# Reshaping a nanobody against a Cupriavidus DUF465 protein

The target is a DUF465 domain-containing protein from Cupriavidus, and the sequence used here may be just one domain of it. The site consists of two helical stretches and the loop between them. The binder is a 120-residue nanobody.

Target sequence: MHPALEVTRNIEEDLEDLDETDQAIERLGKRIDAQQQRIAHLKRDGIASETAEQIRANMCDSLKELIMHRALVMHAITYRH

Starting binder: QVQLQESGGGLVQPGGSLRLSCAASGSISSALNIGWYRQAPGKQREQVATIIGDDNIHYADSVKGRFTISRDNAKNTVYLQMNSLKPEDTAVYYCNADWFTPDDDITLSWGQGTQVTVSS

Computed backbone of the complex, before any changes:
Amino acid sequence: MHPALEVTRNIEEDLEDLDETDQAIERLGKRIDAQQQRIAHLKRDGIASETAEQIRANMCDSLKELIMHRALVMHAITYRH
Amino acid sequence: QVQLQESGGGLVQPGGSLRLSCAASGSISSALNIGWYRQAPGKQREQVATIIGDDNIHYADSVKGRFTISRDNAKNTVYLQMNSLKPEDTAVYYCNADWFTPDDDITLSWGQGTQVTVSS
């Protein structure tokens, strides 16, 4: 394996990971906002919202994990430019 | 507004099975959440099973392993297979879904409900 080809392939993989991670963050953020609106509707109608609130909390935890993953991908890109 | 209609409720003995259907008047593939809630007499309506987005599924703890939610996007129908039914499952079961409006708000739709009674 030629070293220059391997380095180029690794950076390209990291840039693809960054793009995928950014798309996932945006998508999850919209879903979290929609889930909050759903919770407000349930509460207005007197329907138990605790399960919907737990689902939103799980989404927020997943978002935190994606943001941490993005930071690791950015660090790897910084080392390989 | 998308309309939802439930069917498949009825009277069943403990340990029995029922399959609920919810027909939507529009596409369910674009729904943000779709699933089933239930309300027993004197109790608050509560979540039973929900498909979130494409294939993330959440079940209430009381039904895990006994109930299965699924959907058929071509028929705009969501199903709840209920096995090993218990008297505690007696309730009116409601189909529910939400969608984005053109203004980036959401709209929730509810069906009229179908009665499930588990009694010997």
């Amino acid at each position: 394996m030629h070293p220059a080809l391997e380095v180029t392939r690794n950076i390209e993989e990291d840039l693809e990971d960054l793009d995928e991670t950014d798309q996932a963050i945006e998508r999850l953020g919209k879903r979290i906002d929609a889930q909050q609106q759903r919770i407000a509707h349930l509460k207005r109608d007197g329907i138990a919202s605790e399960t919907a609130e737990q689902i939103r909390a799980n989404m927020c935890d997943s978002l935190k994990e994606l943001i941490m993953h993005r930071a690791l991908v950015m660090h790897a890109i910084t080392y390989r430019h | 507004q998308v309309q939802l209609q439930e069917s498949g409720g009825g009277l069943v003995q403990p340990g029995g099975s029922l399959r609920l259907s919810c027909a939507a008047s529009g596409s369910i593939s674009s729904a943000l959440n779709i699933g089933w809630y239930r309300q027993a007499p004197g109790k608050q309506r509560e979540q039973v099973a929900t498909i979130i987005g494409d294939d993330n599924i959440h079940y209430a703890d009381s039904v895990k392993g006994r109930f299965t939610i699924s959907r058929d996007n071509a028929k705009n129908t969501v199903y709840l297979q209920m096995n090993s039914l218990k008297p505690e499952d007696t309730a009116v079961y409601y189909c529910n879904a939400d969608w984005f409006t053109p203004d980036d708000d959401i709209t929730l739709s509810w069906g009229q409900g179908t009665q499930v009674t588990v009694s010997s």

Residues are numbered sequentially along each chain, without antibody numbering conventions. All structures and binding outcomes here are computed predictions, not measurements. Each design makes replacements in the best binder so far and is compared with it, beginning with the starting sequence.

## D98E

Does D98E make this nanobody a better binder? No, it is predicted to be a far worse one. In CDR3, D98 forms a salt bridge with target R38, while the glutamate version has no reliable docked position. The charge is unchanged, so the extra length may upset a closely spaced pairing. The design is dropped.

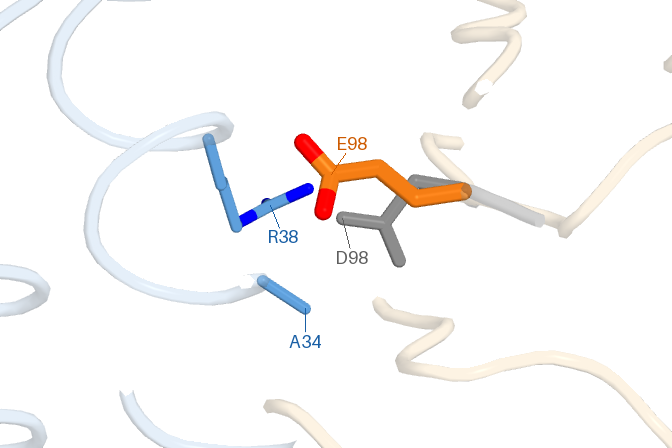
D98E near target A34 and R38, overlaid on the earlier pose, with the old side chain gray, the new one orange and target residues blue. The close-ups each come from a single predicted structure, whose polar contacts are dashed; the text goes by what most predictions agree on, which may be fewer bonds.

## N33H + I106D

Suppose N33H + I106D is introduced: what happens to binding? It would probably weaken sharply. N33 in CDR1 hydrogen-bonds to target Q35, and I106 in CDR3 rests against target A34, Q37 and R38. The new design cannot be placed with confidence and is discarded. Burying a charge at 106 could be costly, but the bulkier histidine may also contribute.

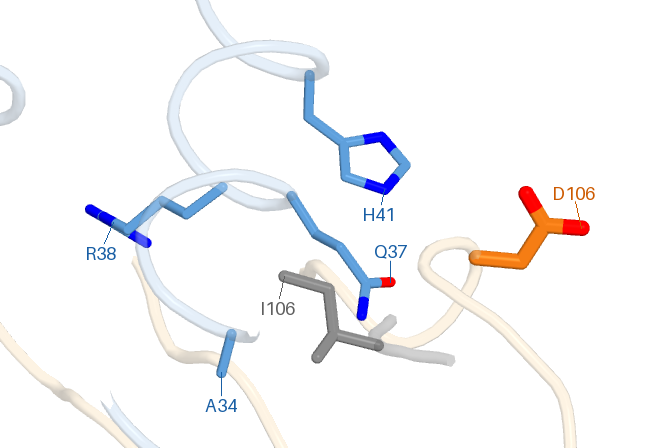
I106D near target A34, Q37, R38 and H41, overlaid on the earlier pose.

## I52F

How does I52F affect affinity? Predicted affinity falls steeply. I52 in CDR2 makes a hydrophobic contact with target I55, and with phenylalanine no dependable complex emerges. The ring is also nonpolar, so its size or shape is the likely problem. Isoleucine stays.

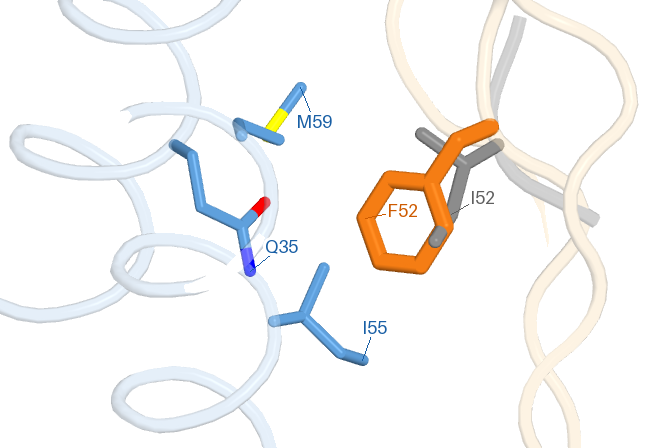
I52F with target Q35, I55 and M59.

## N96D

Is the binder better with N96D? No, it is predicted to be worse. N96 in CDR3 hydrogen-bonds to target R38. Aspartate could in principle make a salt bridge there, but the binding position becomes uncertain. A second negative charge near binder D98 may be unfavorable, and asparagine is retained.

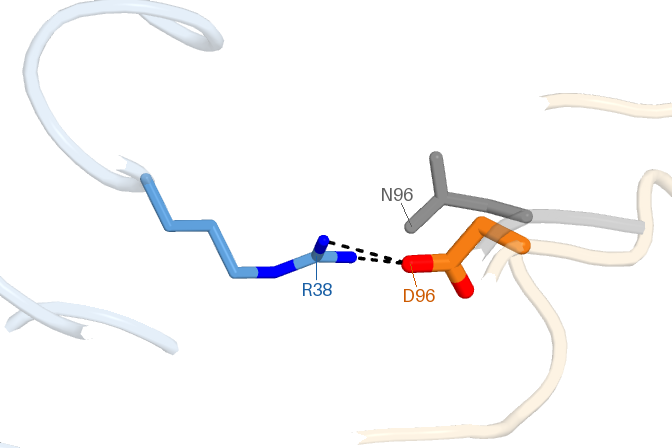
N96D with target R38.

## H58Y + I106M

What would happen with H58Y + I106M? Binding would likely improve greatly. Binder H58 in CDR2 only grazes target T51 and I55, whereas tyrosine lies against both and hydrogen-bonds to target N58. M106 keeps the isoleucine's contacts, including its backbone hydrogen bond to target Q37, and also reaches target H41. Fuller surface coverage plausibly helps, though the two contributions cannot be separated. This becomes the best design so far.

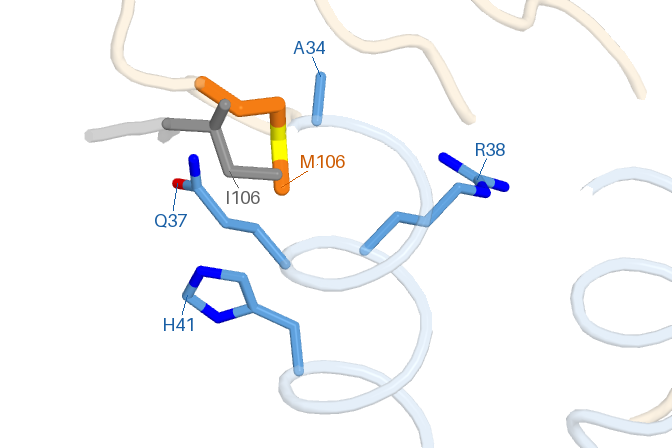
I106M with target A34, Q37, R38 and H41.

## G53D

What is the effect of G53D on affinity? Computed affinity increases. Neither glycine nor aspartate at this CDR2 position touches the target consistently. Elsewhere, binder L32 gains a backbone hydrogen bond to target R31, and binder Q44 stops resting on target G46. The benefit may be indirect, perhaps through loop shape or attraction to the positively charged helix. D53 is carried forward.

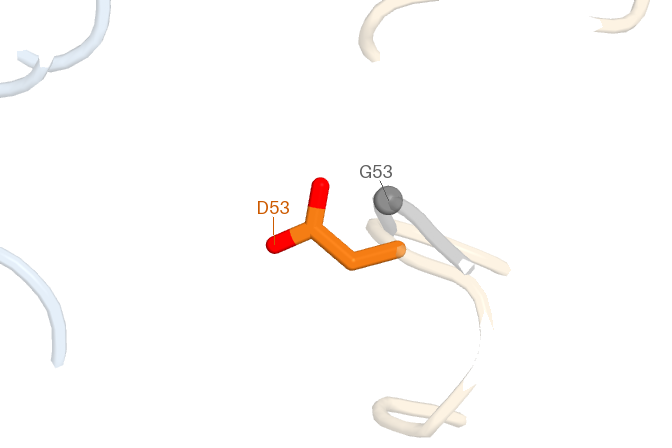
G53D, with no target residue close enough to draw.

## T101G

Does T101G improve the binder? No, it is predicted to be about the same. This CDR3 position has no lasting contact with the target before or after, so removing the side chain apparently costs little. The replacement is not adopted.

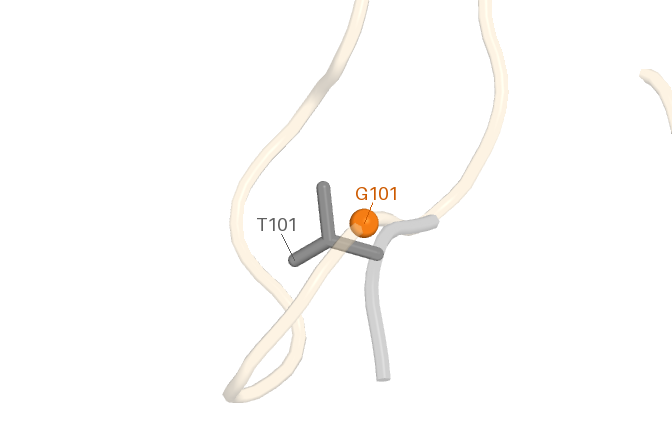
T101G, with no target residue near enough to show.

## L108I

Suppose the binder carries L108I: how does it fare? Binding would probably weaken. L108 in CDR3 leans on target R38, and isoleucine touches both R38 and H41. Binder D53 gains a salt bridge to target R31, while binder L32 loses its hydrogen bond to that residue. The contacts do not clearly explain the decline, although branching nearer the backbone may fit less well. Leucine stays.

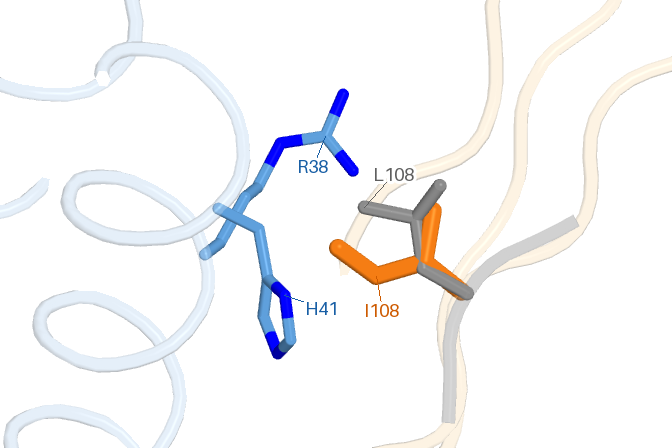
L108I with target R38 and H41.

## Y58N

How does affinity respond to Y58N? It is predicted to drop sharply. The asparagine still touches target I55 but loses the tyrosine's contacts with target T51 and N58. Despite some new packing elsewhere, hydrogen bonds from binder L32, N33 and Q47 disappear. A small polar side chain seems to support this patch poorly, so tyrosine is kept.

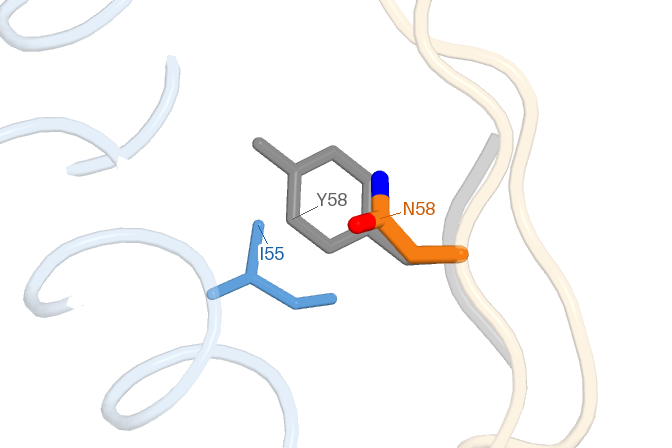
Y58N with target I55, the old binder overlaid on the new pose.

## N33Q + I52L + M106V

Does N33Q + I52L + M106V give a better binder? No, the prediction is essentially unchanged. Binder Q33 keeps the hydrogen bond to target Q35 and adds one to target R38, while L52 still meets target I55. The shorter V106 holds on to target A34 and Q37 but no longer reaches R38 or H41. Gains and losses may cancel, and the set is not kept.

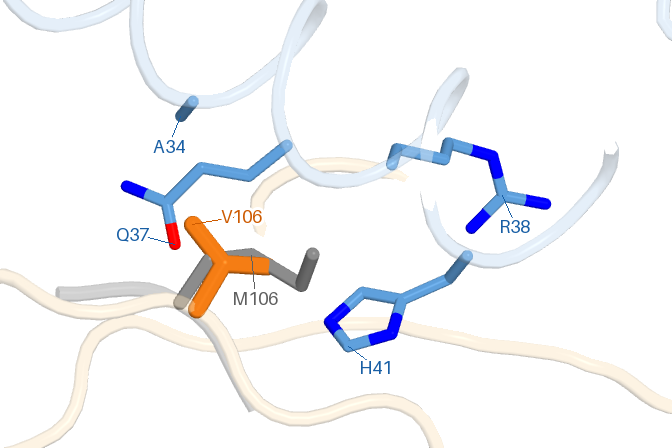
M106V with target A34, Q37, R38 and H41.

## N33S + D104N

What if N33S + D104N is introduced? Binding would probably be much weaker, and no trustworthy pose is found. Serine may be too short to match N33's hydrogen bond to target Q35. In CDR3, asparagine removes the charge behind D104's salt bridge to target K30. Either could be responsible, and both are dropped.

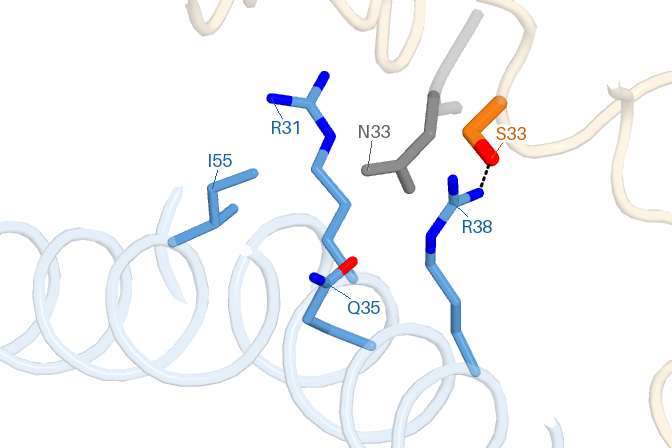
N33S with target R31, Q35, R38 and I55.

## Y58V

What does Y58V do to affinity? It has no discernible predicted effect. Valine gives up the hydrogen bond to target N58 but still packs against target T51 and I55, and binder D53 gains a salt bridge to target R31. Set beside Y58N, this suggests that nonpolar coverage matters more than the tyrosine's hydrogen bond. The best design so far keeps Y58.

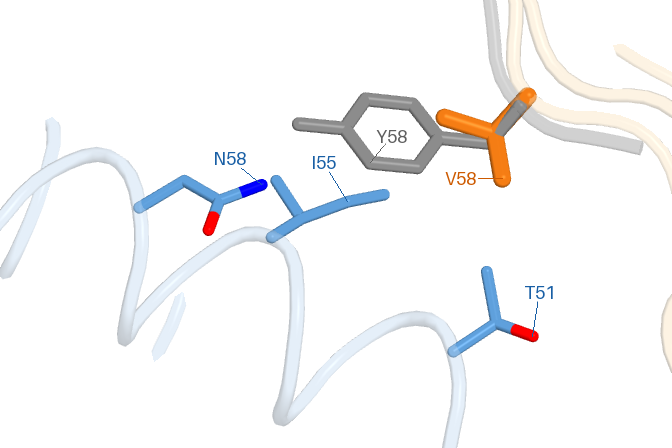
Y58V with target T51, I55 and N58.

## N33D + Y58R

Is N33D + Y58R an improvement? No, it is predicted to bind far worse, with no convincing arrangement on the target. Charges replace both the amide that bonds to target Q35 and the ring that covers target T51 and I55. Arginine may suit that largely nonpolar patch badly, but its effect is not isolated. Neither is kept.

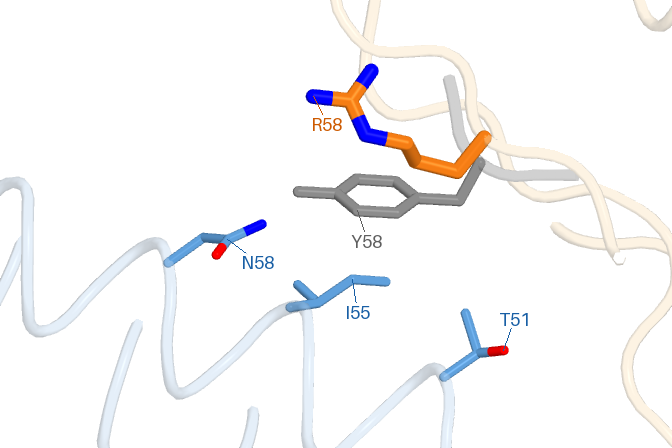
Y58R near target T51, I55 and N58, overlaid on the earlier pose.

## D105E + M106R

Suppose CDR3 receives D105E + M106R: what follows? Binding would likely weaken greatly. D105 only brushes target Q37, whereas M106 nestles among target A34, Q37, R38 and H41. The variant has no well-defined pose and is discarded. Repulsion between the new arginine and target R38 is plausible, though the glutamate cannot be cleared.

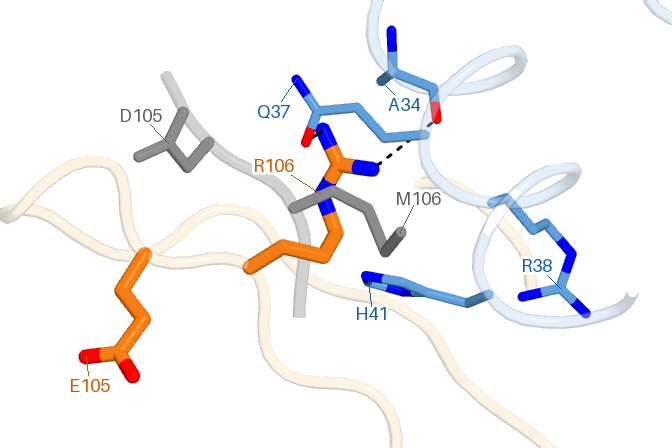
M106R and D105E with target A34, Q37, R38 and H41.

## L32A

How does L32A change affinity? Predicted affinity decreases greatly. L32 in CDR1 lies against target R31 and hydrogen-bonds to it through the backbone, while alanine hardly reaches it. Binder Y58 also loses contact with target T51, and a new salt bridge from binder D53 to R31 does not compensate. Leucine's bulk may hold the loop in place, and it stays.

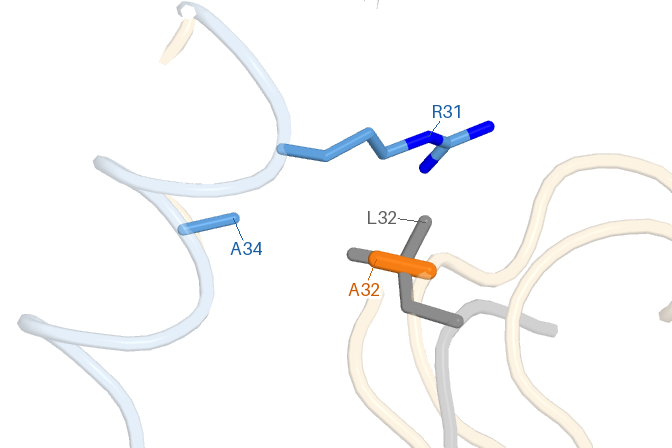
L32A with target R31 and A34.

## L108H

Does L108H make a better binder? No, a far worse one is predicted. Histidine sits against target H41 instead of R38. Framework residues gain contacts, but binder M106 loses its backbone hydrogen bond to target Q37, D104 its packing on target K30, and Y58 its contact with target T51. The polar ring may shift how the binder sits, and it is not kept.

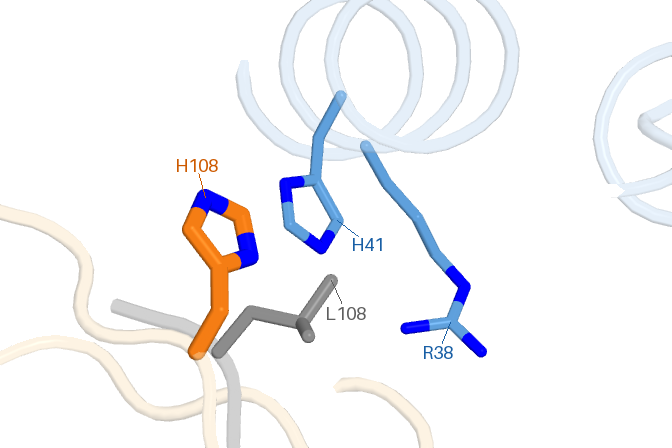
L108H with target R38 and H41.

## F100L + D105N

What would F100L + D105N do to binding? Probably very little. F100 in CDR3 covers target K30 and A34, whereas leucine only skims A34. Binder position 105 remains marginal to target Q37. Small gains and losses elsewhere may balance out, so the phenylalanine's packing appears dispensable in this combination. The pair is not adopted.

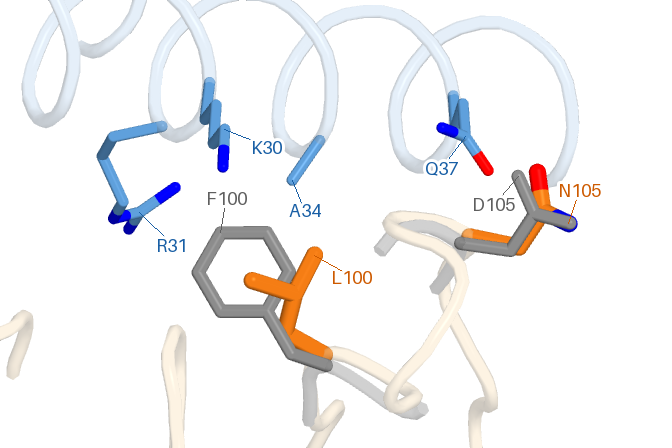
F100L and D105N with target K30, R31, A34 and Q37.

## I52L + T101G + M106I

What is the effect of I52L + T101G + M106I? Modelled affinity increases. Binder L52 still touches target I55, G101 remains clear of the target, and the restored I106 matches the methionine's contacts. The gains lie elsewhere: binder D53 packs and forms a salt bridge with target R31, and binder D104 adds a backbone hydrogen bond to target Q37. The loops may settle more favorably, but no single replacement can be credited. All three are carried forward.

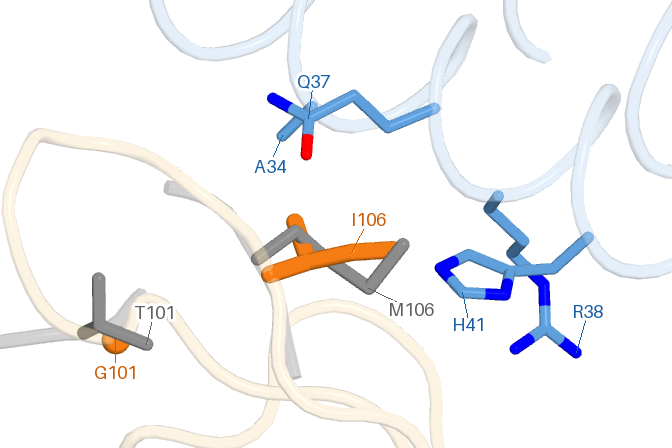
M106I and T101G with target A34, Q37, R38 and H41.

## N96D + F100N

Does N96D + F100N improve the binder? No, it is predicted to be worse. Binder D96 makes a salt bridge to target R38, but binder Y37 loses its hydrogen bond to that arginine. N100 gives up the ring's contacts with target K30 and A34. Binder D54 pairs with target R31 while L32 lets go of it. N96D was also unfavorable alone, so the cost of F100N is uncertain. Both are dropped.

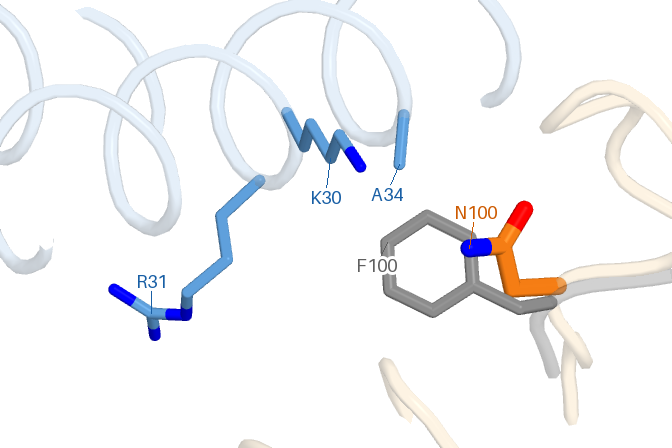
F100N with target K30, R31 and A34.

## The best design and what the target favors

The best design overall differs from the start by I52L + G53D + H58Y + T101G. It is predicted to bind far better, with a confidently modelled interface.

Final binder: QVQLQESGGGLVQPGGSLRLSCAASGSISSALNIGWYRQAPGKQREQVATILDDDNIYYADSVKGRFTISRDNAKNTVYLQMNSLKPEDTAVYYCNADWFGPDDDITLSWGQGTQVTVSS

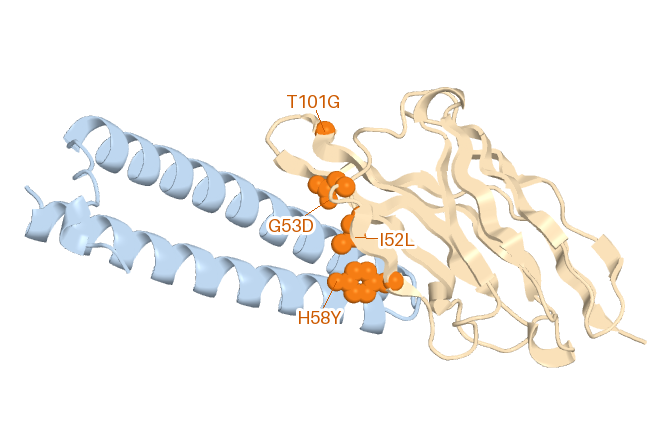
The final complex, with the target pale blue, the binder pale orange and side chains that differ from the start as orange spheres.

Around target R38, the predictions favor aspartate at binder position 98, with neutral hydrogen-bonding partners at N96 and Y37. An amide at binder position 33 reaches target Q35. Binder D53 and D104 complement target R31 and K30, although the D53 salt bridge also appears in designs predicted to be weaker.

They also favor nonpolar packing from the binder: leucine at 32 and 108, leucine or isoleucine at 52, tyrosine or valine at 58, and isoleucine or methionine at 106. Framework residues Q44, R45, Q47 and W110, never varied here, hold the target's loop and its flanks. Binder position 101 tolerates glycine.

The modelled results argue against lengthening D98, charging N96, placing phenylalanine at 52, shrinking L32, or putting asparagine at 58 or histidine or isoleucine at 108. Charged side chains at 33, 58 and 106 also look risky, though they were tried only alongside other replacements.